A minibinder for a YlxR family protein, mutation by mutation

The starting design is an 87-residue minibinder that lays two helices against its target, a YlxR family protein from Propionibacteriaceae. All structures and outcomes here come from computation, and no affinity has been measured.

Target: MSKGRAKLVPVNRPERTCIGCRGREQKSELLRLVRKSAVIVVDLKQSGPGRGAYLHRSPDCLDLAIRRRAVGRALKCPPVDGGQVASVVMPLLEARAVSQISDAAT

Starting design: SRKMIEDFKEGMDDLIEAYIEENVDKMSPEEIVEDLEFIARKSGEIFLKANPDIDPKEFERIVGEDPETFRRRVLRLIEKVKKRKAQ

The binder's first helix runs along the target's strands and loops, with E10 and D14 pairing with target K36, E21 with target K45, and E22 with target R57 and R96. Its second helix lies against a helical stretch of the target, where the binder's F38 and I39 cover a largely nonpolar patch spanning target P91 to A95.

Each candidate is built from, and compared with, the best design so far, which we call the working design.

1. We begin with D7V and K42S. Binder D7 hydrogen-bonds to target S37 and the A38 backbone, while K42 rests on target P91. What happens to predicted binding? Prediction: Decline. The drop is large, and the candidate has no reliable pose from which to read contacts. Branched, nonpolar valine may suit this polar loop poorly, but either mutation could be responsible.

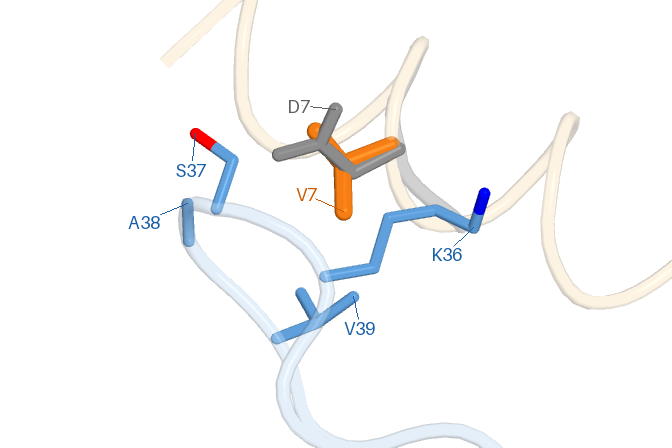
D7V, overlaid on the earlier pose beside target K36 to V39, with the old side chain gray, the new one orange and target residues blue. Each close-up shows one of several predicted models, with close polar atoms joined by dashes; the text goes by what most predictions agree on, which may be fewer bonds.

2. E10Q and E22G alter the binder's salt-bridge partners for target K36 and for target R57 and R96, respectively. How does predicted affinity compare with the working design's? Prediction: It falls short. Neither new residue holds a steady contact, and some packing against target V39, L92 and A95 disappears. Glutamine keeps glutamate's shape without its charge, so losing the attraction to target K36 is one plausible cause.

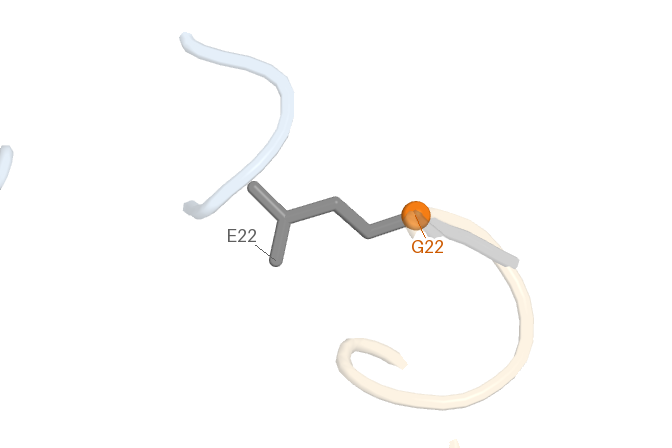
E22G, with the old binder overlaid on the new pose and no target residue near enough to draw.

3. Binder S43 hydrogen-bonds to the backbone of target S87, and F47 leans on target Q84. True or false: S43E with F47Y would boost predicted affinity. Prediction: False; it falls sharply. No dependable pose emerges. Glutamate cannot donate serine's hydrogen bond and may crowd the target helix, though tyrosine's extra hydroxyl could also interfere.

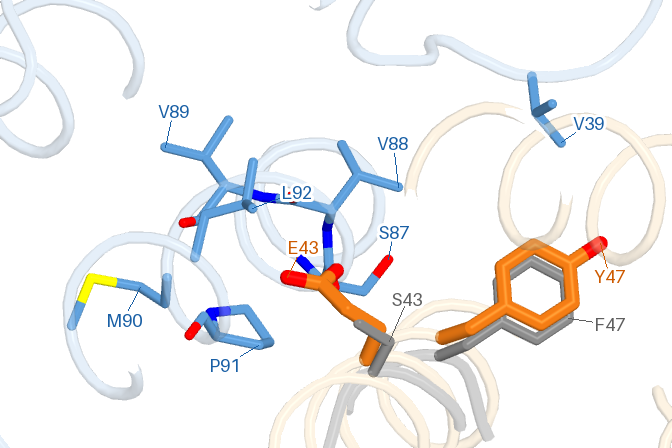
S43E and F47Y, overlaid on the earlier pose near target V39 and S87 to L92.

4. M4I changes a binder methionine touching target V39, and S43T changes the serine bonded to target S87. Does the pair compromise predicted binding? Prediction: Yes, severely. I4 loses steady contact, while T43 keeps the hydrogen bond and adds packing against target S87. Perhaps isoleucine lacks methionine's reach, or threonine's methyl disturbs a close fit.

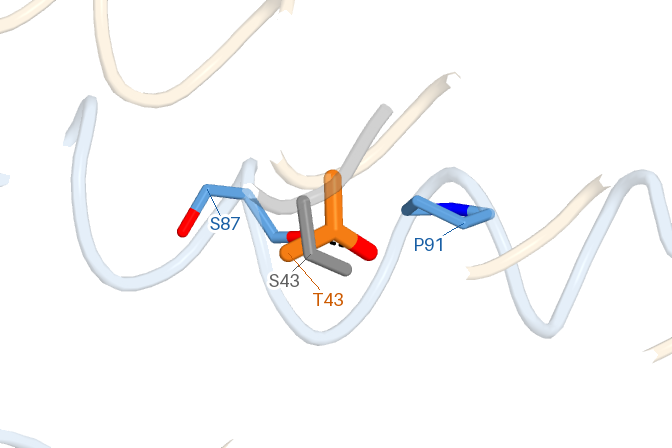
S43T beside target S87 and P91.

5. D7M and L15M replace the binder's aspartate at the target's S37 loop and its leucine against target L92. What verdict describes the predicted effect? Prediction: Decline. It is a large one, even though M7 touches target A38 and V39, and M15 touches target V88 and L92. The loop hydrogen bonds vanish and binder E10 loses its packing against target K36, suggesting that a long side chain at 7 may disturb its neighbors.

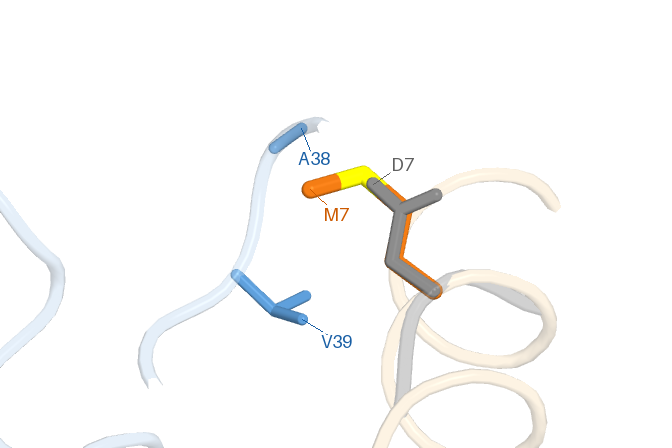
D7M near target A38 and V39, with the old binder overlaid on the new pose.

6. Binder M27 only grazes target S99, whereas F38 lies across target E94 and A95. How does a candidate with M27I and F38L compare? Prediction: It binds less well. Neither replacement keeps steady contact, and binder E22 loses its salt bridge to target R57, although K42 gains one to target E94. Leucine probably cannot cover the surface that the aromatic ring does.

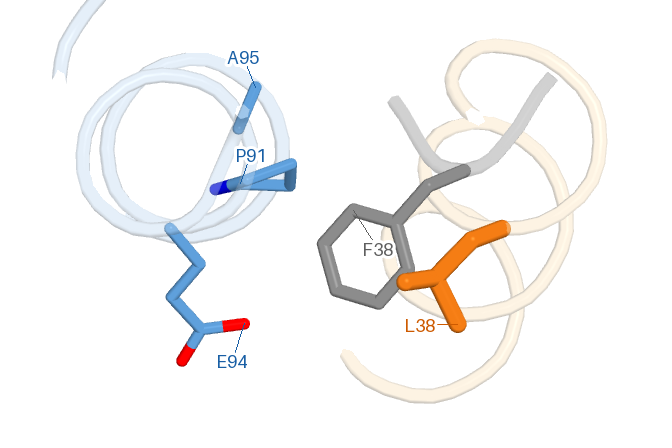
F38L beside target P91, E94 and A95.

7. E34R and A40R change second-helix positions that have no steady target contact. True or false: they would raise predicted affinity. Prediction: True, it goes up. R34 hydrogen-bonds to target S99 and binder L15 picks up target L44, while R40 makes no lasting contact. Arginine's reach may help, as may added positive charge near the target's acidic E94 and D103. Both mutations enter the working design.

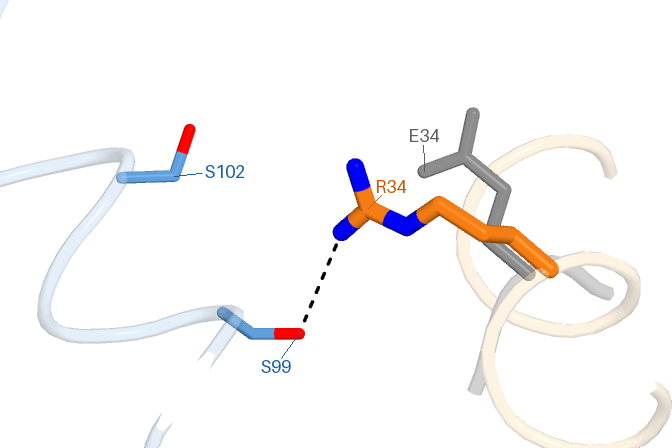
E34R with target S99 and S102.

8. Next come K26E and I46G. Binder K26 has no steady partner, while I46 sits against target A86, S87 and P91. Is predicted binding compromised? Prediction: No, it improves. E26 stays out of contact and G46 only brushes target S87, but binder F47 now reaches target V39 and A50 reaches target Q84. Removing bulk may let the helix settle closer, although the charge reversal could contribute too. Both mutations are kept.

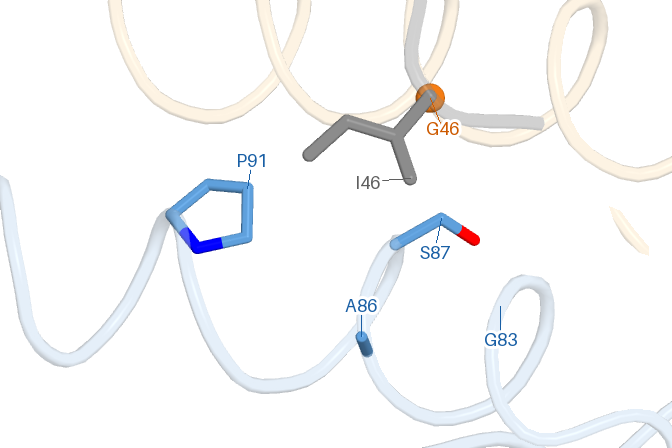
I46G facing target G83, A86, S87 and P91.

9. E22A replaces the binder's salt-bridge partner for target R57, and G44I fills a position with no steady contact. What is the predicted consequence? Prediction: Decline. Neither new residue engages the target, and the binder's M4 and F47 lose target V39 while L15 loses target V42. These scattered losses suggest a change in how the helices sit, so the missing salt bridge need not be the cause.

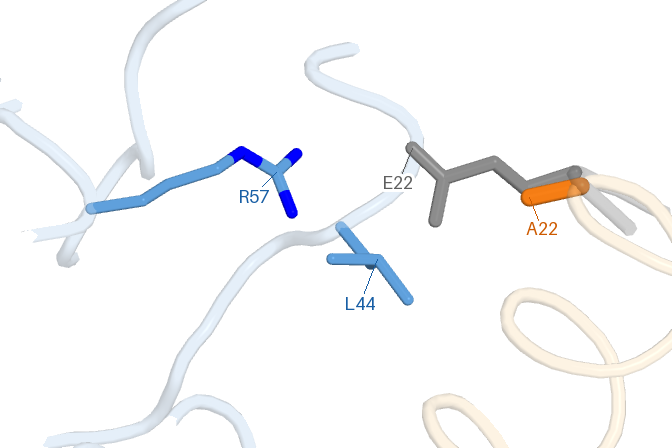
E22A near target L44 and R57.

10. Binder D7 touches target K36 and bonds to the target's A38 backbone, while E10 forms a salt bridge with the same lysine. Where do D7E and E10K leave predicted affinity? Prediction: Far below the working design's. E7 touches target S37 but loses the backbone bond, and K10 has no steady contact. A positive charge facing target K36 is probably unfavorable, and glutamate may be too long for position 7.

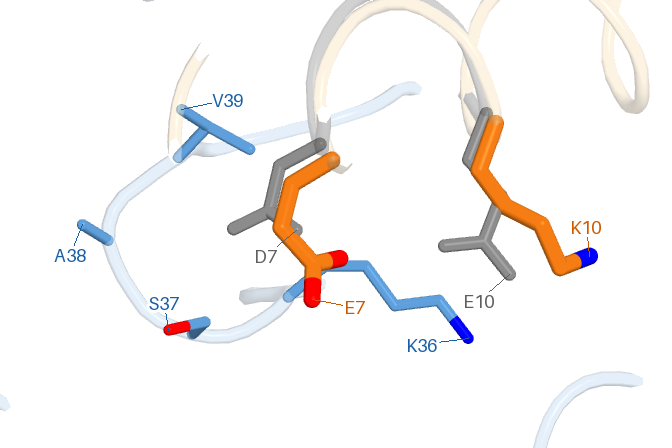
D7E and E10K beside target K36 to V39.

11. Binder E10 pairs with target K36, and A18 nestles against target L44 and K45. True or false: E10N with A18D would strengthen predicted binding. Prediction: False; it weakens greatly. N10 scarcely reaches target K36. D18 keeps alanine's contacts but lies close to target D43, so the candidate likely pays for both a lost attraction and a new repulsion.

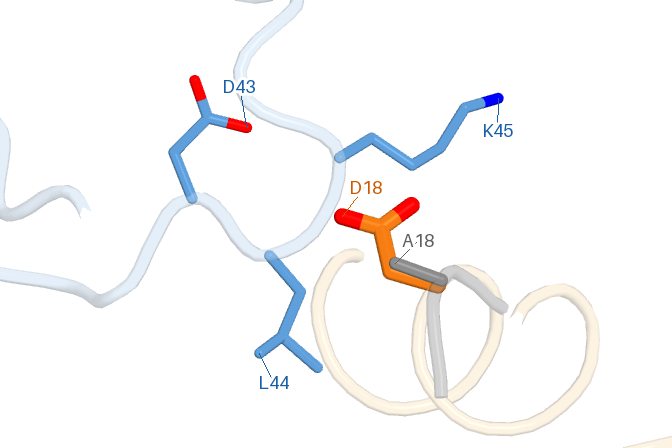
A18D with target D43, L44 and K45.

12. E10L and A18R revisit those positions, which contact target K36 and target L44 and K45, respectively. Do they compromise predicted binding? Prediction: Yes, badly. The pose shifts, bringing L10 against target V39. R18 forms a salt bridge with target D43 but also approaches the positive target K36. Arginine may be too big for alanine's niche, and position 10 again lacks its charge.

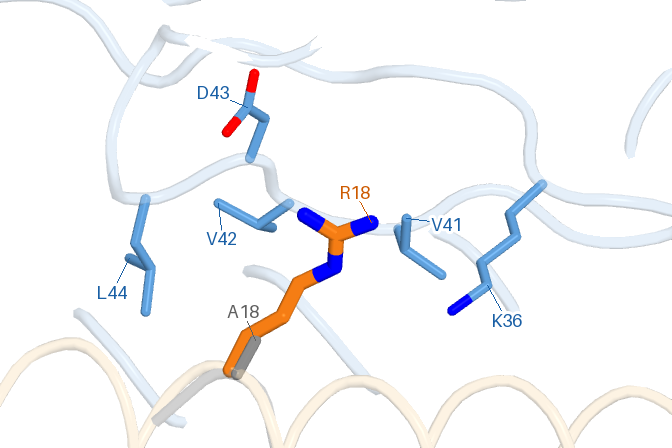
A18R near target K36 and V41 to L44, with the old binder overlaid on the new pose.

13. K3E changes a binder lysine that skims target S37 and A38, and D7S shortens the aspartate contacting target K36 and A38. What is the predicted change? Prediction: None. The two designs come out about level, and the working design stays. S7 still touches target K36 but loses the backbone bond, while E3 hydrogen-bonds to target S37. That bond may compensate, or a small residue at 7 may simply suffice.

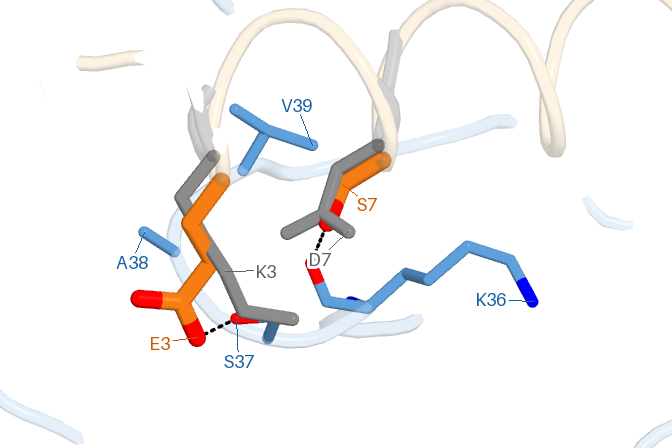
D7S and K3E beside target K36 to V39.

14. Binder F8 lightly touches target V39 and V88, and F38 now covers target P91, E94 and A95. How do F8Y and F38L measure up? Prediction: They fall far short. Y8 only grazes target V39, and L38 once more has no steady contact. The repeat strengthens the case for a ring at 38, although neither candidate changes that position alone.

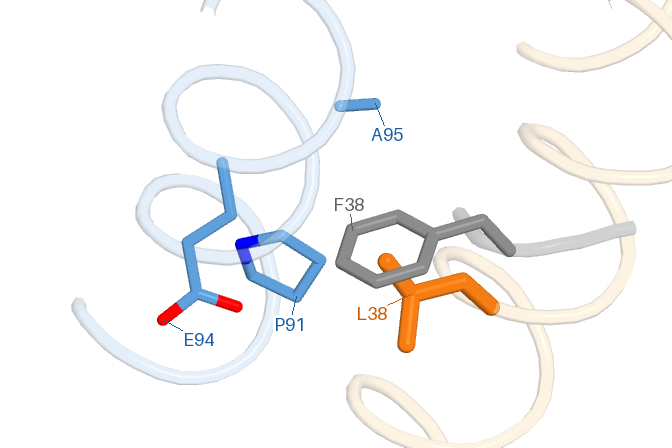
F38L facing target P91, E94 and A95.

15. Binder K3 skims target S37 and A38, while A50 fits against target G83 and Q84. True or false: K3E with A50K would lift predicted affinity. Prediction: False; it drops steeply. E3 touches target A38, K50 retains only target G83, and binder S43 loses its hydrogen bond. Since K3E is tolerated in candidate 13, suspicion falls on the long lysine, which may prop the helix away from the target.

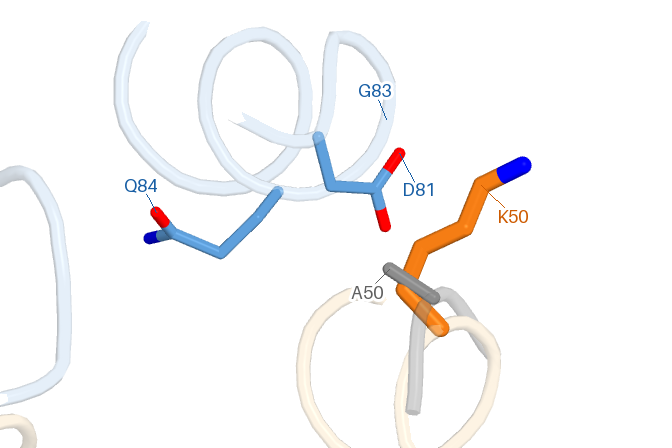
A50K with target D81, G83 and Q84.

16. D25E alters a binder residue with no steady contact, and N51M a loop residue that just reaches target Q84. Does predicted binding suffer? Prediction: No, it improves. M51 lies against target D81 and Q84, E25 stays out of contact, and binder D7 gains a hydrogen bond to the target's S37 backbone. Methionine's flexible chain plausibly extends the interface, though its effect is not isolated. Both mutations carry forward.

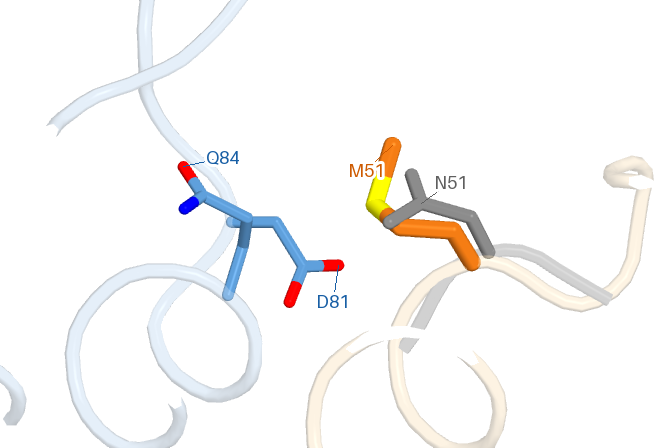
N51M beside target D81 and Q84.

17. Binder D7 now bonds to target S37 and A38 and touches target K36 and V39, while F47 spans target V39 and Q84. Which word sums up the predicted effect of D7L with F47M? Prediction: Decline. M47 keeps the ring's partners, but L7 retains only target K36, and binder E10 loses its packing against that lysine. A bulky nonpolar residue again seems a poor match for this loop.

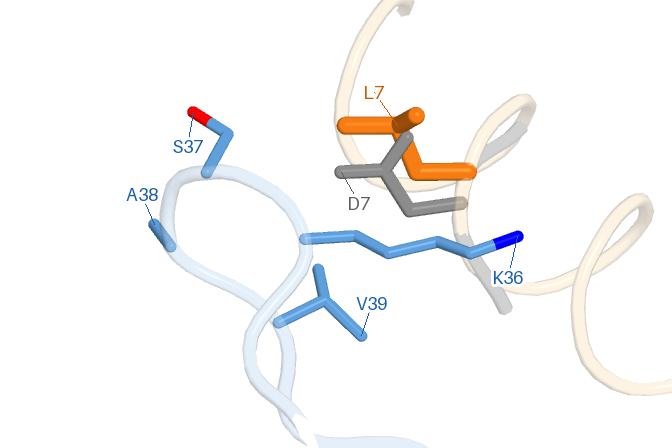
D7L beside target K36 to V39.

18. D7G removes the binder side chain bonded to target S37 and A38, and E22R reverses the charge paired with target R57. How does predicted affinity compare? Prediction: It closely matches the working design, which stays. G7 only brushes the target, and R22 rests on target L44 despite lying near the like-charged R57. The contacts don't readily explain the tie, but it suggests that neither original side chain is indispensable.

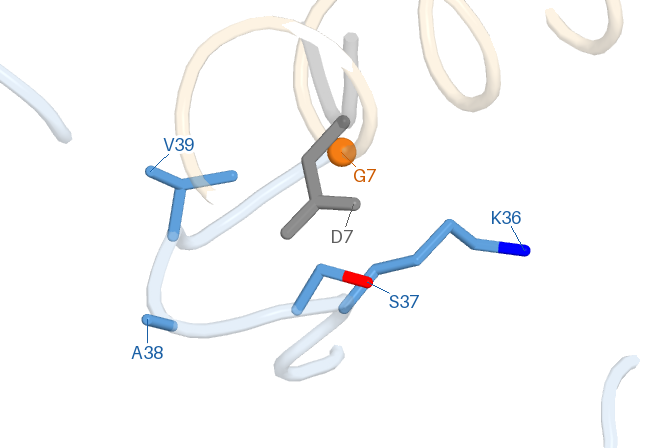
D7G beside target K36 to V39.

The best design overall is candidate 16, carrying D25E, K26E, E34R, A40R, I46G and N51M. It has a confidently modeled interface and is predicted to bind far better than the starting design.

Final design: SRKMIEDFKEGMDDLIEAYIEENVEEMSPEEIVRDLEFIRRKSGEGFLKAMPDIDPKEFERIVGEDPETFRRRVLRLIEKVKKRKAQ

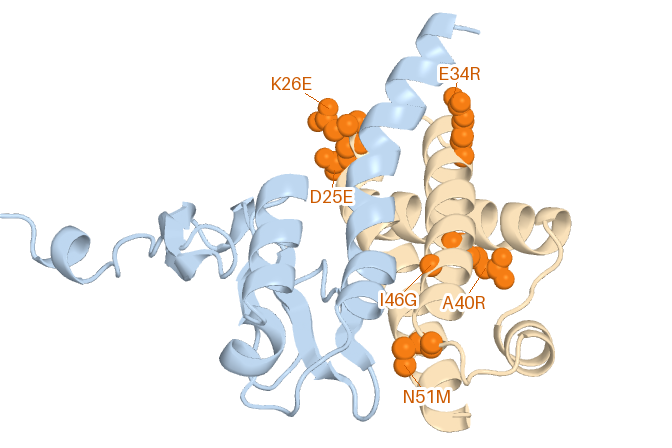
The final complex, with the target pale blue, the binder pale orange and side chains that differ from the start as orange spheres.

So what does this target want? Because the mutations come in pairs, single-position lessons remain inferences. On the binder's first helix, the predictions favor glutamate at 10 facing target K36, since every candidate that replaces it loses ground. They favor alanine over a larger charged residue at 18, against target L44 and K45. Position 7 takes aspartate or something smaller, while valine, leucine, methionine and glutamate appear only in losing candidates. Binder M4, L15 and Y19 supply nonpolar packing, and E21 and E22 add salt bridges, though the latter looks negotiable.

Along the second helix, the predictions favor phenylalanine at 38 and retain isoleucine at 39 over target P91 to A95. Small residues suit the close approach to target G83 to S87: serine at 43, glycine at 46 and alanine at 50. Nearby, binder F47 and M51 provide larger nonpolar surfaces against target Q84. Arginines at 34 and 40 are favored as a pair, although neither holds a steady contact in the final model. The main things to avoid are losing the negative charge at 10, shrinking the ring at 38, and adding bulk where the binder already sits close.